# A nanobody against a nitrile hydratase beta subunit domain

The target is a Pseudomonadota protein containing a nitrile hydratase beta subunit domain, and the sequence used may be just one domain of it.

Target sequence: MTAFAPGDNVLVRDDWPETGGAVHIRTPHYVRGMQGEIRAYLGRFPNPEDLAFARPAPELELYHVAFPLQAIWPEGRGDDEILIEIYETWLARP

The binder is a nanobody of 126 residues.

Starting sequence: QVQLVESGGGLVQAGGSLRLSCAVSGRGFIVVEMGWFRQAPGKEREFVATIIRGTGRTLYADSVKGRFTISRDTAKNMVFLQMNSLKIEDTALYYCAVLVLVRRGSGYYPDEEAYWGQGTQVTVSS

Folding the sequences together gives this model.
Amino acid sequence: MTAFAPGDNVLVRDDWPETGGAVHIRTPHYVRGMQGEIRAYLGRFPNPEDLAFARPAPELELYHVAFPLQAIWPEGRGDDEILIEIYETWLARP
Amino acid sequence: QVQLVESGGGLVQAGGSLRLSCAVSGRGFIVVEMGWFRQAPGKEREFVATIIRGTGRTLYADSVKGRFTISRDTAKNMVFLQMNSLKIEDTALYYCAVLVLVRRGSGYYPDEEAYWGQGTQVTVSS
Repeated sequence: MTAFAPGDNVLVRDDWPETGGAVHIRTPHYVRGMQGEIRAYLGRFPNPEDLAFARPAPELELYHVAFPLQAIWPEGRGDDEILIEIYETWLARP
Repeated sequence: QVQLVESGGGLVQAGGSLRLSCAVSGRGFIVVEMGWFRQAPGKEREFVATIIRGTGRTLYADSVKGRFTISRDTAKNMVFLQMNSLKIEDTALYYCAVLVLVRRGSGYYPDEEAYWGQGTQVTVSS
């Protein structure tokens, strides 16, 4: 079964491995540390953090996660959302 | 649609300072992160600094920490790079880059690629 289901609240890891050298991270900086909601399970794909360096890449679950637009852009409309693809390893239960 | 205009590059002696500017213009997008990258001849483009538009949180490459400061003006949609204590190895073509969200249907989505300026040359001489 999948780690998360649509409607689940999740927290994006507030982690910054980019400061420690060459890494390839797909999780956007601007949502780290934020709470979002799972909107869809997108499937399993090889971990891009490993693929970028030709390492064995375990498959990870990928999700569409929704965040309030105002969490990133306070001038936005109150009901607008942003949708970001985030791998399971960057998501936790709040 | 996203237009980036860099300025402030030039020739400077080692130990000197320069301030780079980048103006972001256009319609139909929201800027969420702004940054600077550089590319010296014969080398890969490397990350220099980035700033999250909404929170102002910054990230720097180790090679520039303590010497370079990134900042932004959200009202004017501008990003700046203050470069102090310049070294010969800082010589490069410096690029402004932005990440944006675009509206698609009922939501905002990241545009898949960053948008880049044409670059401004910084040359540090001894």

The site on the target includes aromatic loop residues (Trp16, His29, Tyr30, Trp73), the helical Leu69 and Ile72, and a strand from Glu81 to Ile84. The binder's CDR1 and CDR2 loops mainly face the aromatics, while CDR3 runs along the strand. Numbering is sequential along each chain and follows no antibody scheme.

Every structure and binding effect here is a computed prediction, not a measurement. Each step makes two replacements in the binder and is compared with the running best, which changes only where stated.

## CDR2 against the target's Trp16 and His29

Step 1 makes Thr50Gln and Ile52Met, and predicted affinity is lower. Binder Thr50 only grazes the target's His29, whereas the longer glutamine packs and hydrogen bonds there. Met52 touches the target's Trp16, His29 and Tyr30, just as isoleucine does. The contacts do not explain the decline.

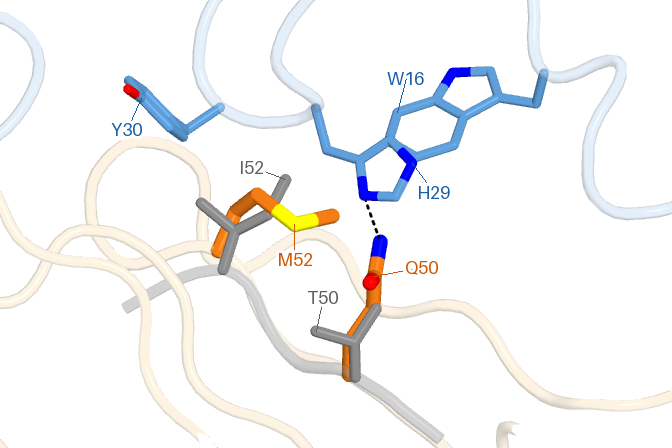
Thr50Gln and Ile52Met, with old side chains in gray, new ones in orange, and the target's Trp16, His29 and Tyr30 in blue. These views use one predicted model apiece and draw its polar contacts as dashes; the discussion ignores those that don't recur across predictions.

Step 2, Leu59Glu with Gly107Lys, leaves predicted binding about the same. Binder position 59 keeps the target's Trp16 but loses Thr19. Lys107 adds packing on the target's Leu83 and a salt bridge to Glu81, yet sits near the like-charged Arg39. Binder Arg103 also loses its bridge to the target's Asp80, so gains and losses may cancel.

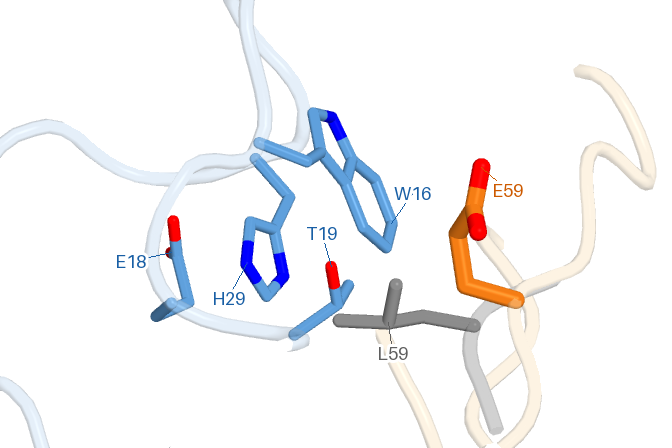
Leu59Glu beside the target's Trp16, Glu18, Thr19 and His29.

Step 3 pairs Arg57Phe with Leu59Glu and is computed to be unfavorable. Binder Phe57 still packs on the target's Trp16 but cannot keep arginine's salt bridge to Asp14. Glu59 hardly reaches the surface that leucine covers, and either loss could matter.

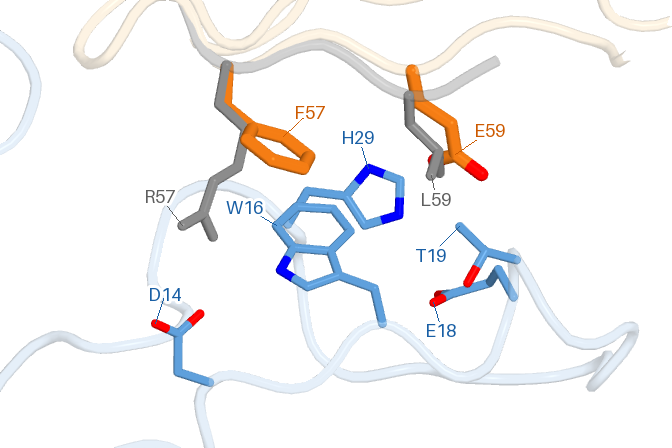
Arg57Phe and Leu59Glu near the target's Asp14, Trp16, Glu18 and Thr19.

## The target's Tyr30 and the neighboring strand

Step 4 brings Ile52Val and Tyr108Trp, and predicted binding is stronger. The smaller binder Val52 releases the target's Trp16 but holds His29 and Tyr30. Trp108 keeps tyrosine's packing on the target's Leu69, Asp80 and Ile82 and its backbone hydrogen bonds to Glu81 and Leu83, adding a hydrogen bond to Asp80. That bond may help, though credit cannot be divided. Both replacements enter the running best.

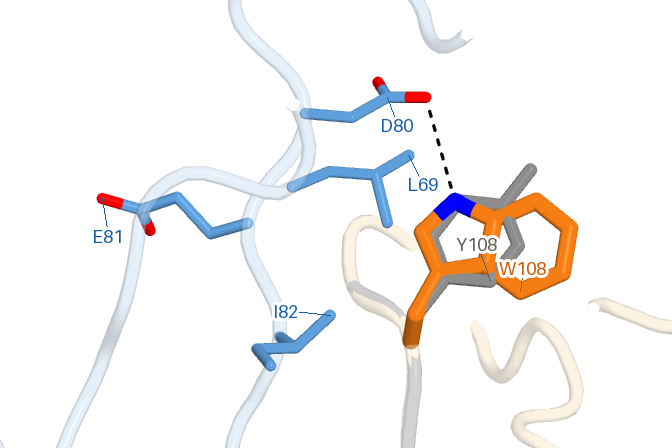
Tyr108Trp among the target's Leu69, Asp80, Glu81 and Ile82.

Step 5, Val52Pro with Trp108Tyr, is predicted to be very harmful. The binder can no longer be placed reliably on the target. Tyr108 is compatible with the starting interface, so suspicion falls on proline, whose ring may distort CDR2 where it meets the target's His29 and Tyr30.

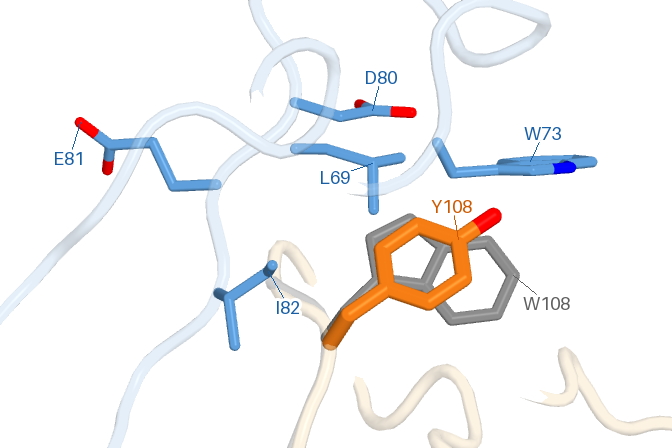
Trp108Tyr with the target's Leu69, Trp73, Asp80 and Ile82.

Step 6 combines Gly54Arg with Trp108Tyr, and predicted affinity is essentially unchanged. Binder Gly54 has no lasting contact, but arginine hydrogen bonds to the target's backbone at Tyr30 and Arg32 and packs on Met34 and Ile72. This may offset the bond to the target's Asp80 that Tyr108 gives up. The intact interface also supports proline as the problem in step 5.

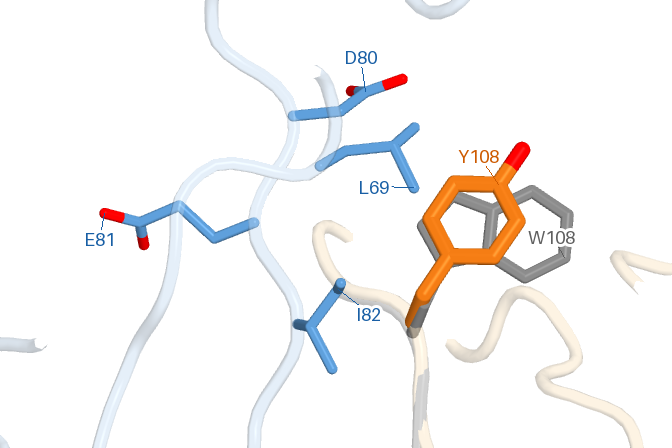
Trp108Tyr next to the target's Leu69, Asp80, Glu81 and Ile82.

Step 7 makes Val52Ile and Leu101Tyr, and the result is far inferior by the score. No dependable arrangement of the complex emerges. Since Ile52 fits in the starting design, the likelier cause is binder Tyr101, perhaps too bulky for leucine's place against the target's Tyr30 and Ile82.

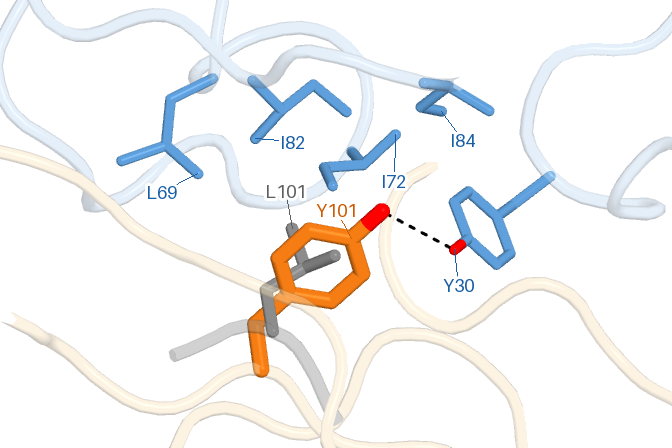
Leu101Tyr among the target's Tyr30, Leu69, Ile72, Ile82 and Ile84.

With Leu59Arg and Tyr109Phe in step 8, predicted binding is weaker. Binder Leu59 makes only glancing contacts in the running best, while arginine packs on the target's Trp16 and Glu18. Phe109 rests on the target's Leu83 as tyrosine does. Farther away, binder Arg57 regains its bridge to the target's Asp14 and Ile30 leaves the target's Leu69, so no clear cause stands out.

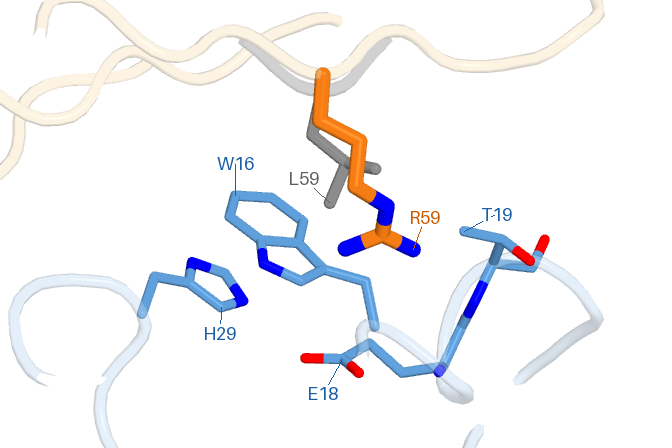
Leu59Arg facing the target's Trp16, Glu18, Thr19 and His29.

Step 9 introduces Val52Thr and Arg53Lys, and predicted affinity is much lower. Binder Thr52 keeps valine's contacts with the target's His29 and Tyr30 but exchanges a methyl for a polar hydroxyl. Lys53 loses the packing on the target's Trp73, which may suit arginine's flat guanidinium better. Both replacements plausibly cost nonpolar or stacking contact.

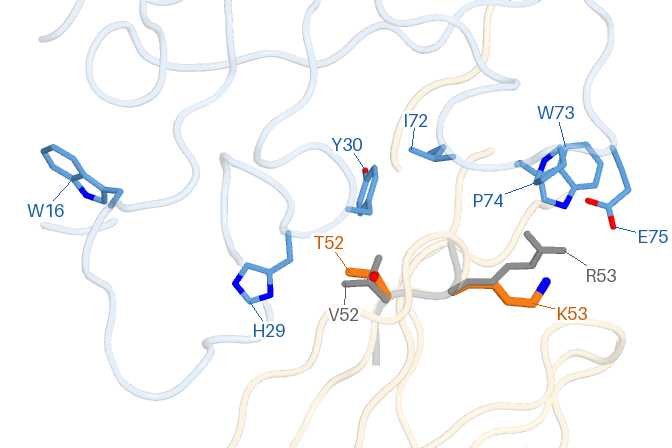
Val52Thr and Arg53Lys near the target's His29, Tyr30, Ile72 and Trp73.

Step 10, Leu101Ile with Pro110Tyr, is computed to be strongly unfavorable. Binder Ile101 keeps the target's Ile82 but trades Tyr30 for Ile72. Tyr110 extends proline's packing from the target's Ile84 to Leu83 and hydrogen bonds to the Glu85 backbone. However, binder Trp108 loses its backbone bonds to the strand, which suggests that the new contacts cannot replace that pairing.

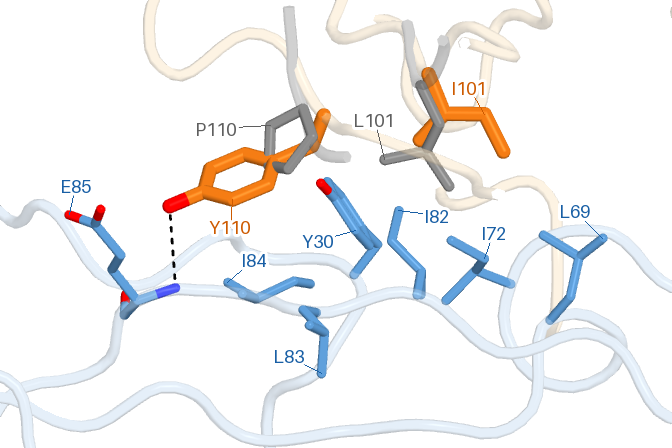
Leu101Ile and Pro110Tyr with the target's Tyr30, Ile72, Ile82, Ile84 and Glu85.

## Around the edges of the site

Step 11 makes Ile30Phe and Arg103Tyr, a pair predicted to be harmful. Binder Phe30 packs on the target's Leu69 and Trp73 just as isoleucine does. Arg103 only brushes the target's Asp80, and tyrosine holds no contact at all. Removing a positive charge near that acid may matter, but the contacts say little.

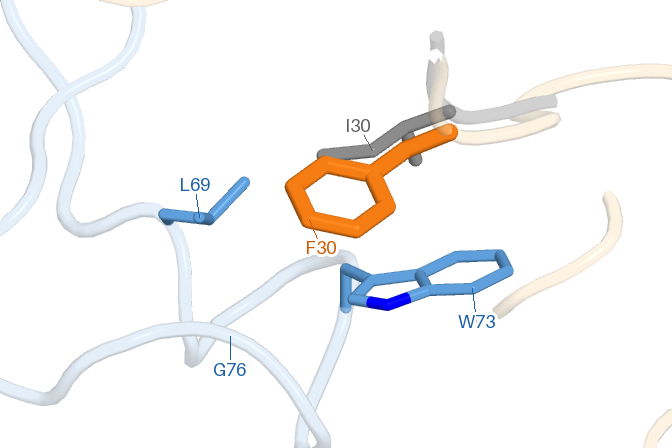
Ile30Phe beside the target's Leu69, Trp73 and Gly76.

For Gly54Asn and Gly107Thr in step 12, predicted affinity is higher. Binder Asn54 packs on the target's Ile72 and hydrogen bonds to the Tyr30 backbone. Thr107 packs on the target's Leu83, and the neighboring binder Ser106 gains a backbone bond to the target's Glu81. Modest side chains seem to fill space that the glycines leave empty, and both join the running best.

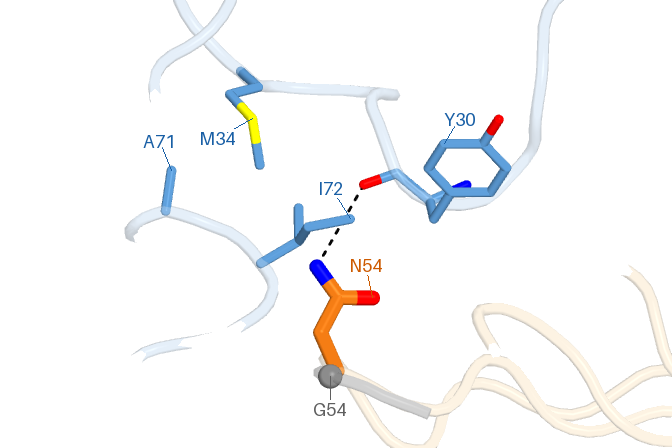
Gly54Asn near the target's Tyr30, Met34, Ala71 and Ile72.

Step 13, Leu99Lys with Asp111Ala, is predicted to be helpful. Neither binder position has a stable target contact before or after, so contacts offer no explanation. The pair makes the binder more positive, which could suit the acidic target, or it may alter the shape of CDR3. Both are carried into the running best.

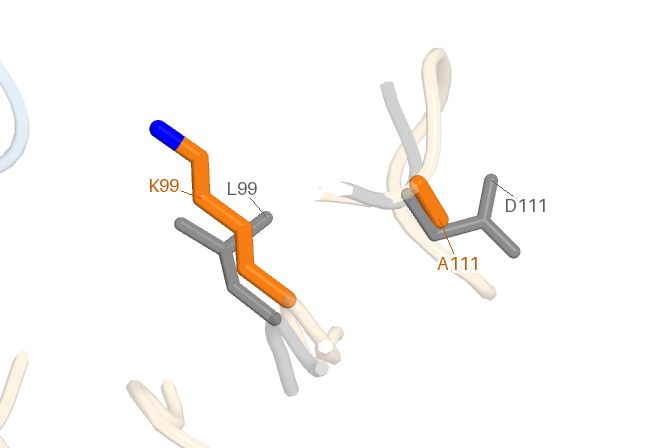
Leu99Lys and Asp111Ala, with no target residue close enough to be drawn.

Step 14 makes Arg57Glu and Ser106Ala, and predicted binding is much weaker. Binder Glu57 still packs on the target's Trp16, and Ala106 keeps the backbone bond to Glu81. Binder Leu59 slips from the target's Trp16 to Thr19. Reversing a charge near the target's Asp14 and Glu18 is a plausible cost, though the lost serine hydroxyl may contribute.

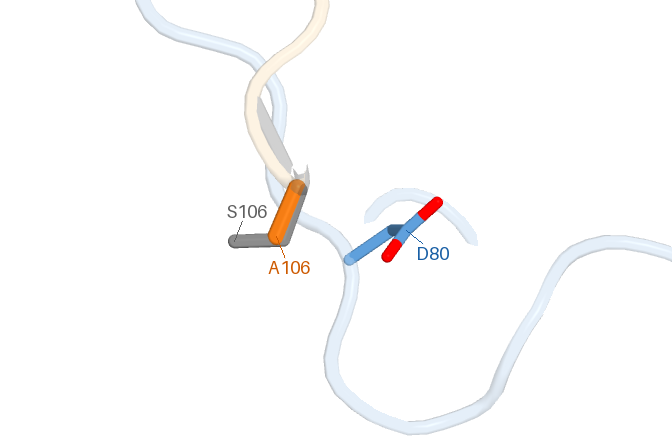
Ser106Ala beside the target's Asp80.

## From the target's His29 across to Leu83

Step 15 pairs Glu33Tyr with Thr107Leu and is inferior by the score. Binder Tyr33 keeps glutamate's packing and hydrogen bond with the target's His29, adding a bond to its backbone and packing on Tyr30. Leu107, however, scarcely reaches the target's Leu83. Binder Leu59 leaves the target's Trp16 and Glu18, and Trp108 leaves Ile82, so the larger residues may shift the whole fit.

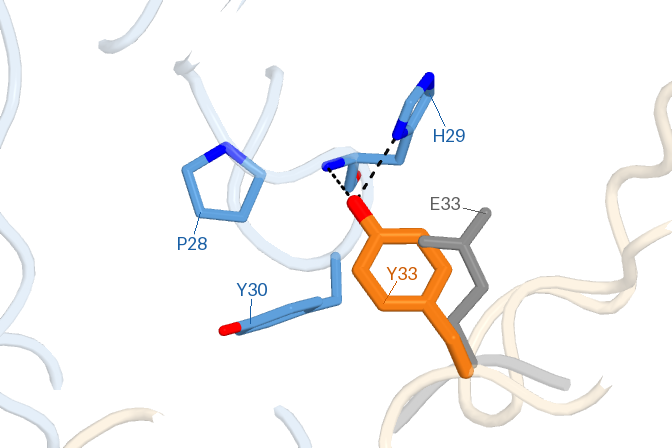
Glu33Tyr against the target's Pro28, His29 and Tyr30.

After Asn54Ile and Leu101Phe in step 16, predicted affinity is far lower. Binder Ile54 keeps the target's Ile72 and adds Pro74, but its side chain cannot hydrogen bond. Phe101 adds the target's Ile72 and Ile84 to leucine's contacts, while binder Ile30 moves from the target's Leu69 to Ile72. As in step 7, a ring at 101 may crowd the interface.

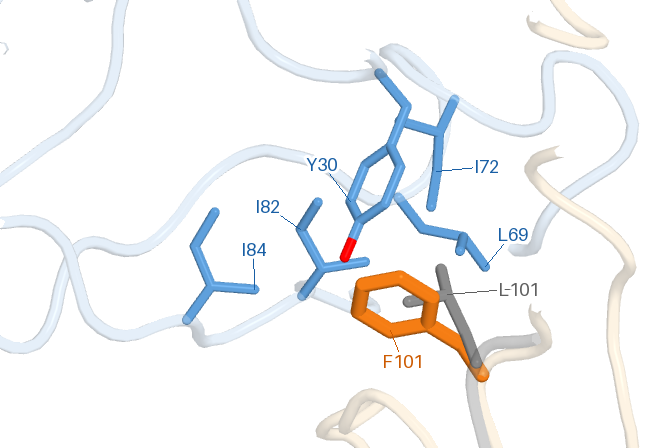
Leu101Phe among the target's Tyr30, Leu69, Ile72, Ile82 and Ile84.

Step 17, Arg57Ile with Pro110Thr, is computed to be highly unfavorable. Binder Ile57 stays on the target's Trp16 but carries no charge. Thr110 exchanges proline's packing on the target's Ile84 for a hydrogen bond to Tyr30. Both pairs that remove Pro110 fare badly, so its rigidity may help shape CDR3, although neither isolates it.

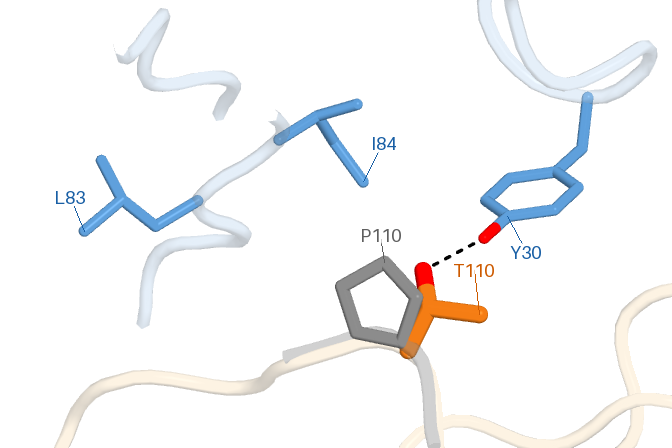
Pro110Thr near the target's Tyr30, Leu83 and Ile84.

Step 18 makes Trp108Arg and Tyr109Met, and predicted binding is far weaker. Binder Met109 preserves the packing on the target's Leu83. Arg108 also settles there, abandoning the target's Leu69, Asp80 and Ile82, losing the backbone bond to Glu81 and approaching the like-charged Arg39. Binder Arg53 and Leu101 lose packing too. The missing aromatic ring at 108 is the likelier cause.

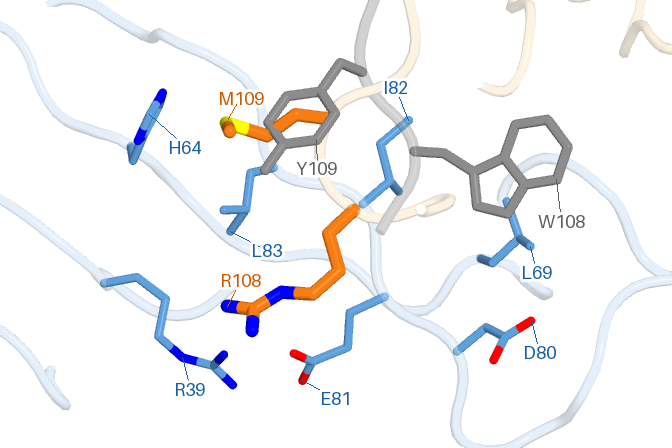
Trp108Arg and Tyr109Met with the target's Arg39, Leu69, Asp80, Ile82 and Leu83.

Step 19 introduces Val32Asp and Tyr109Ala, which are predicted to be severely harmful. The modelled complex is too uncertain to assign contacts. Binder Asp32 would put a charge where valine packs on the target's Tyr30, and Ala109 removes the ring that covers the target's Leu83. Either might unseat the binder.

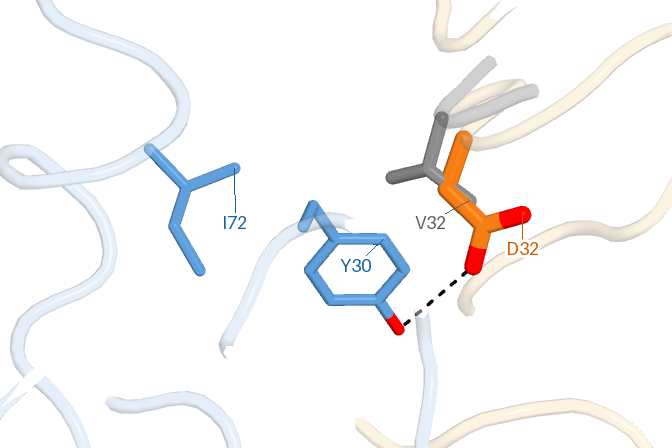
Val32Asp beside the target's Tyr30 and Ile72.

## The design and its target

The overall best is the design from step 13, carrying Ile52Val, Gly54Asn, Leu99Lys, Gly107Thr, Tyr108Trp and Asp111Ala. It is far superior to the start by the score, and its interface is predicted with confidence.

Final sequence: QVQLVESGGGLVQAGGSLRLSCAVSGRGFIVVEMGWFRQAPGKEREFVATIVRNTGRTLYADSVKGRFTISRDTAKNMVFLQMNSLKIEDTALYYCAVKVLVRRGSTWYPAEEAYWGQGTQVTVSS

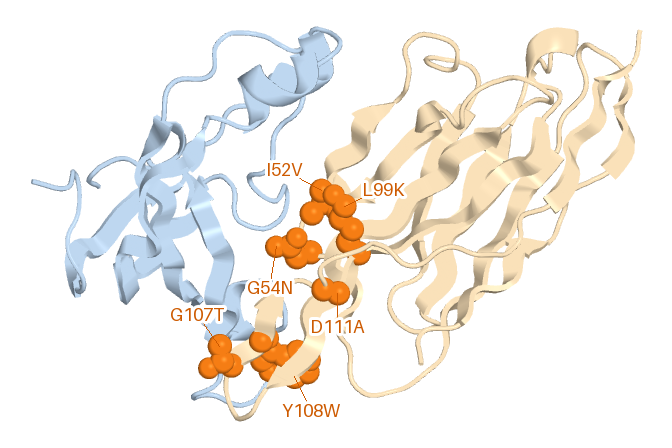
The whole final complex, with the target in pale blue, the binder in pale orange, and side chains that differ from the start as orange spheres.

Because replacements come in pairs, preferences at single positions are inferences. The predictions favor a CDR3 whose backbone pairs with the target's Glu81 and Leu83. An aromatic at binder position 108, tryptophan in the best design, covers the target's Leu69 and Ile82. Binder Thr107 and Tyr109 flank it on the target's Leu83, and Pro110 rests on Ile84.

Around the target's His29 and Tyr30, the predictions favor compact nonpolar side chains at binder positions 32, 52 and 101, with Glu33 supplying a hydrogen bond. Binder Ile30 and Arg53 suit the target's Trp73, Asn54 suits Ile72, and Arg57 and Leu59 suit Trp16. A more positive CDR3 away from the contacts may also help.

The predictions argue against rings at binder position 101, proline or a polar residue at 52, charge at 32 or 108, and the removal of Arg53, Arg57 or Pro110. Extra contacts are best avoided when they come at the cost of the strand pairing or the existing packing.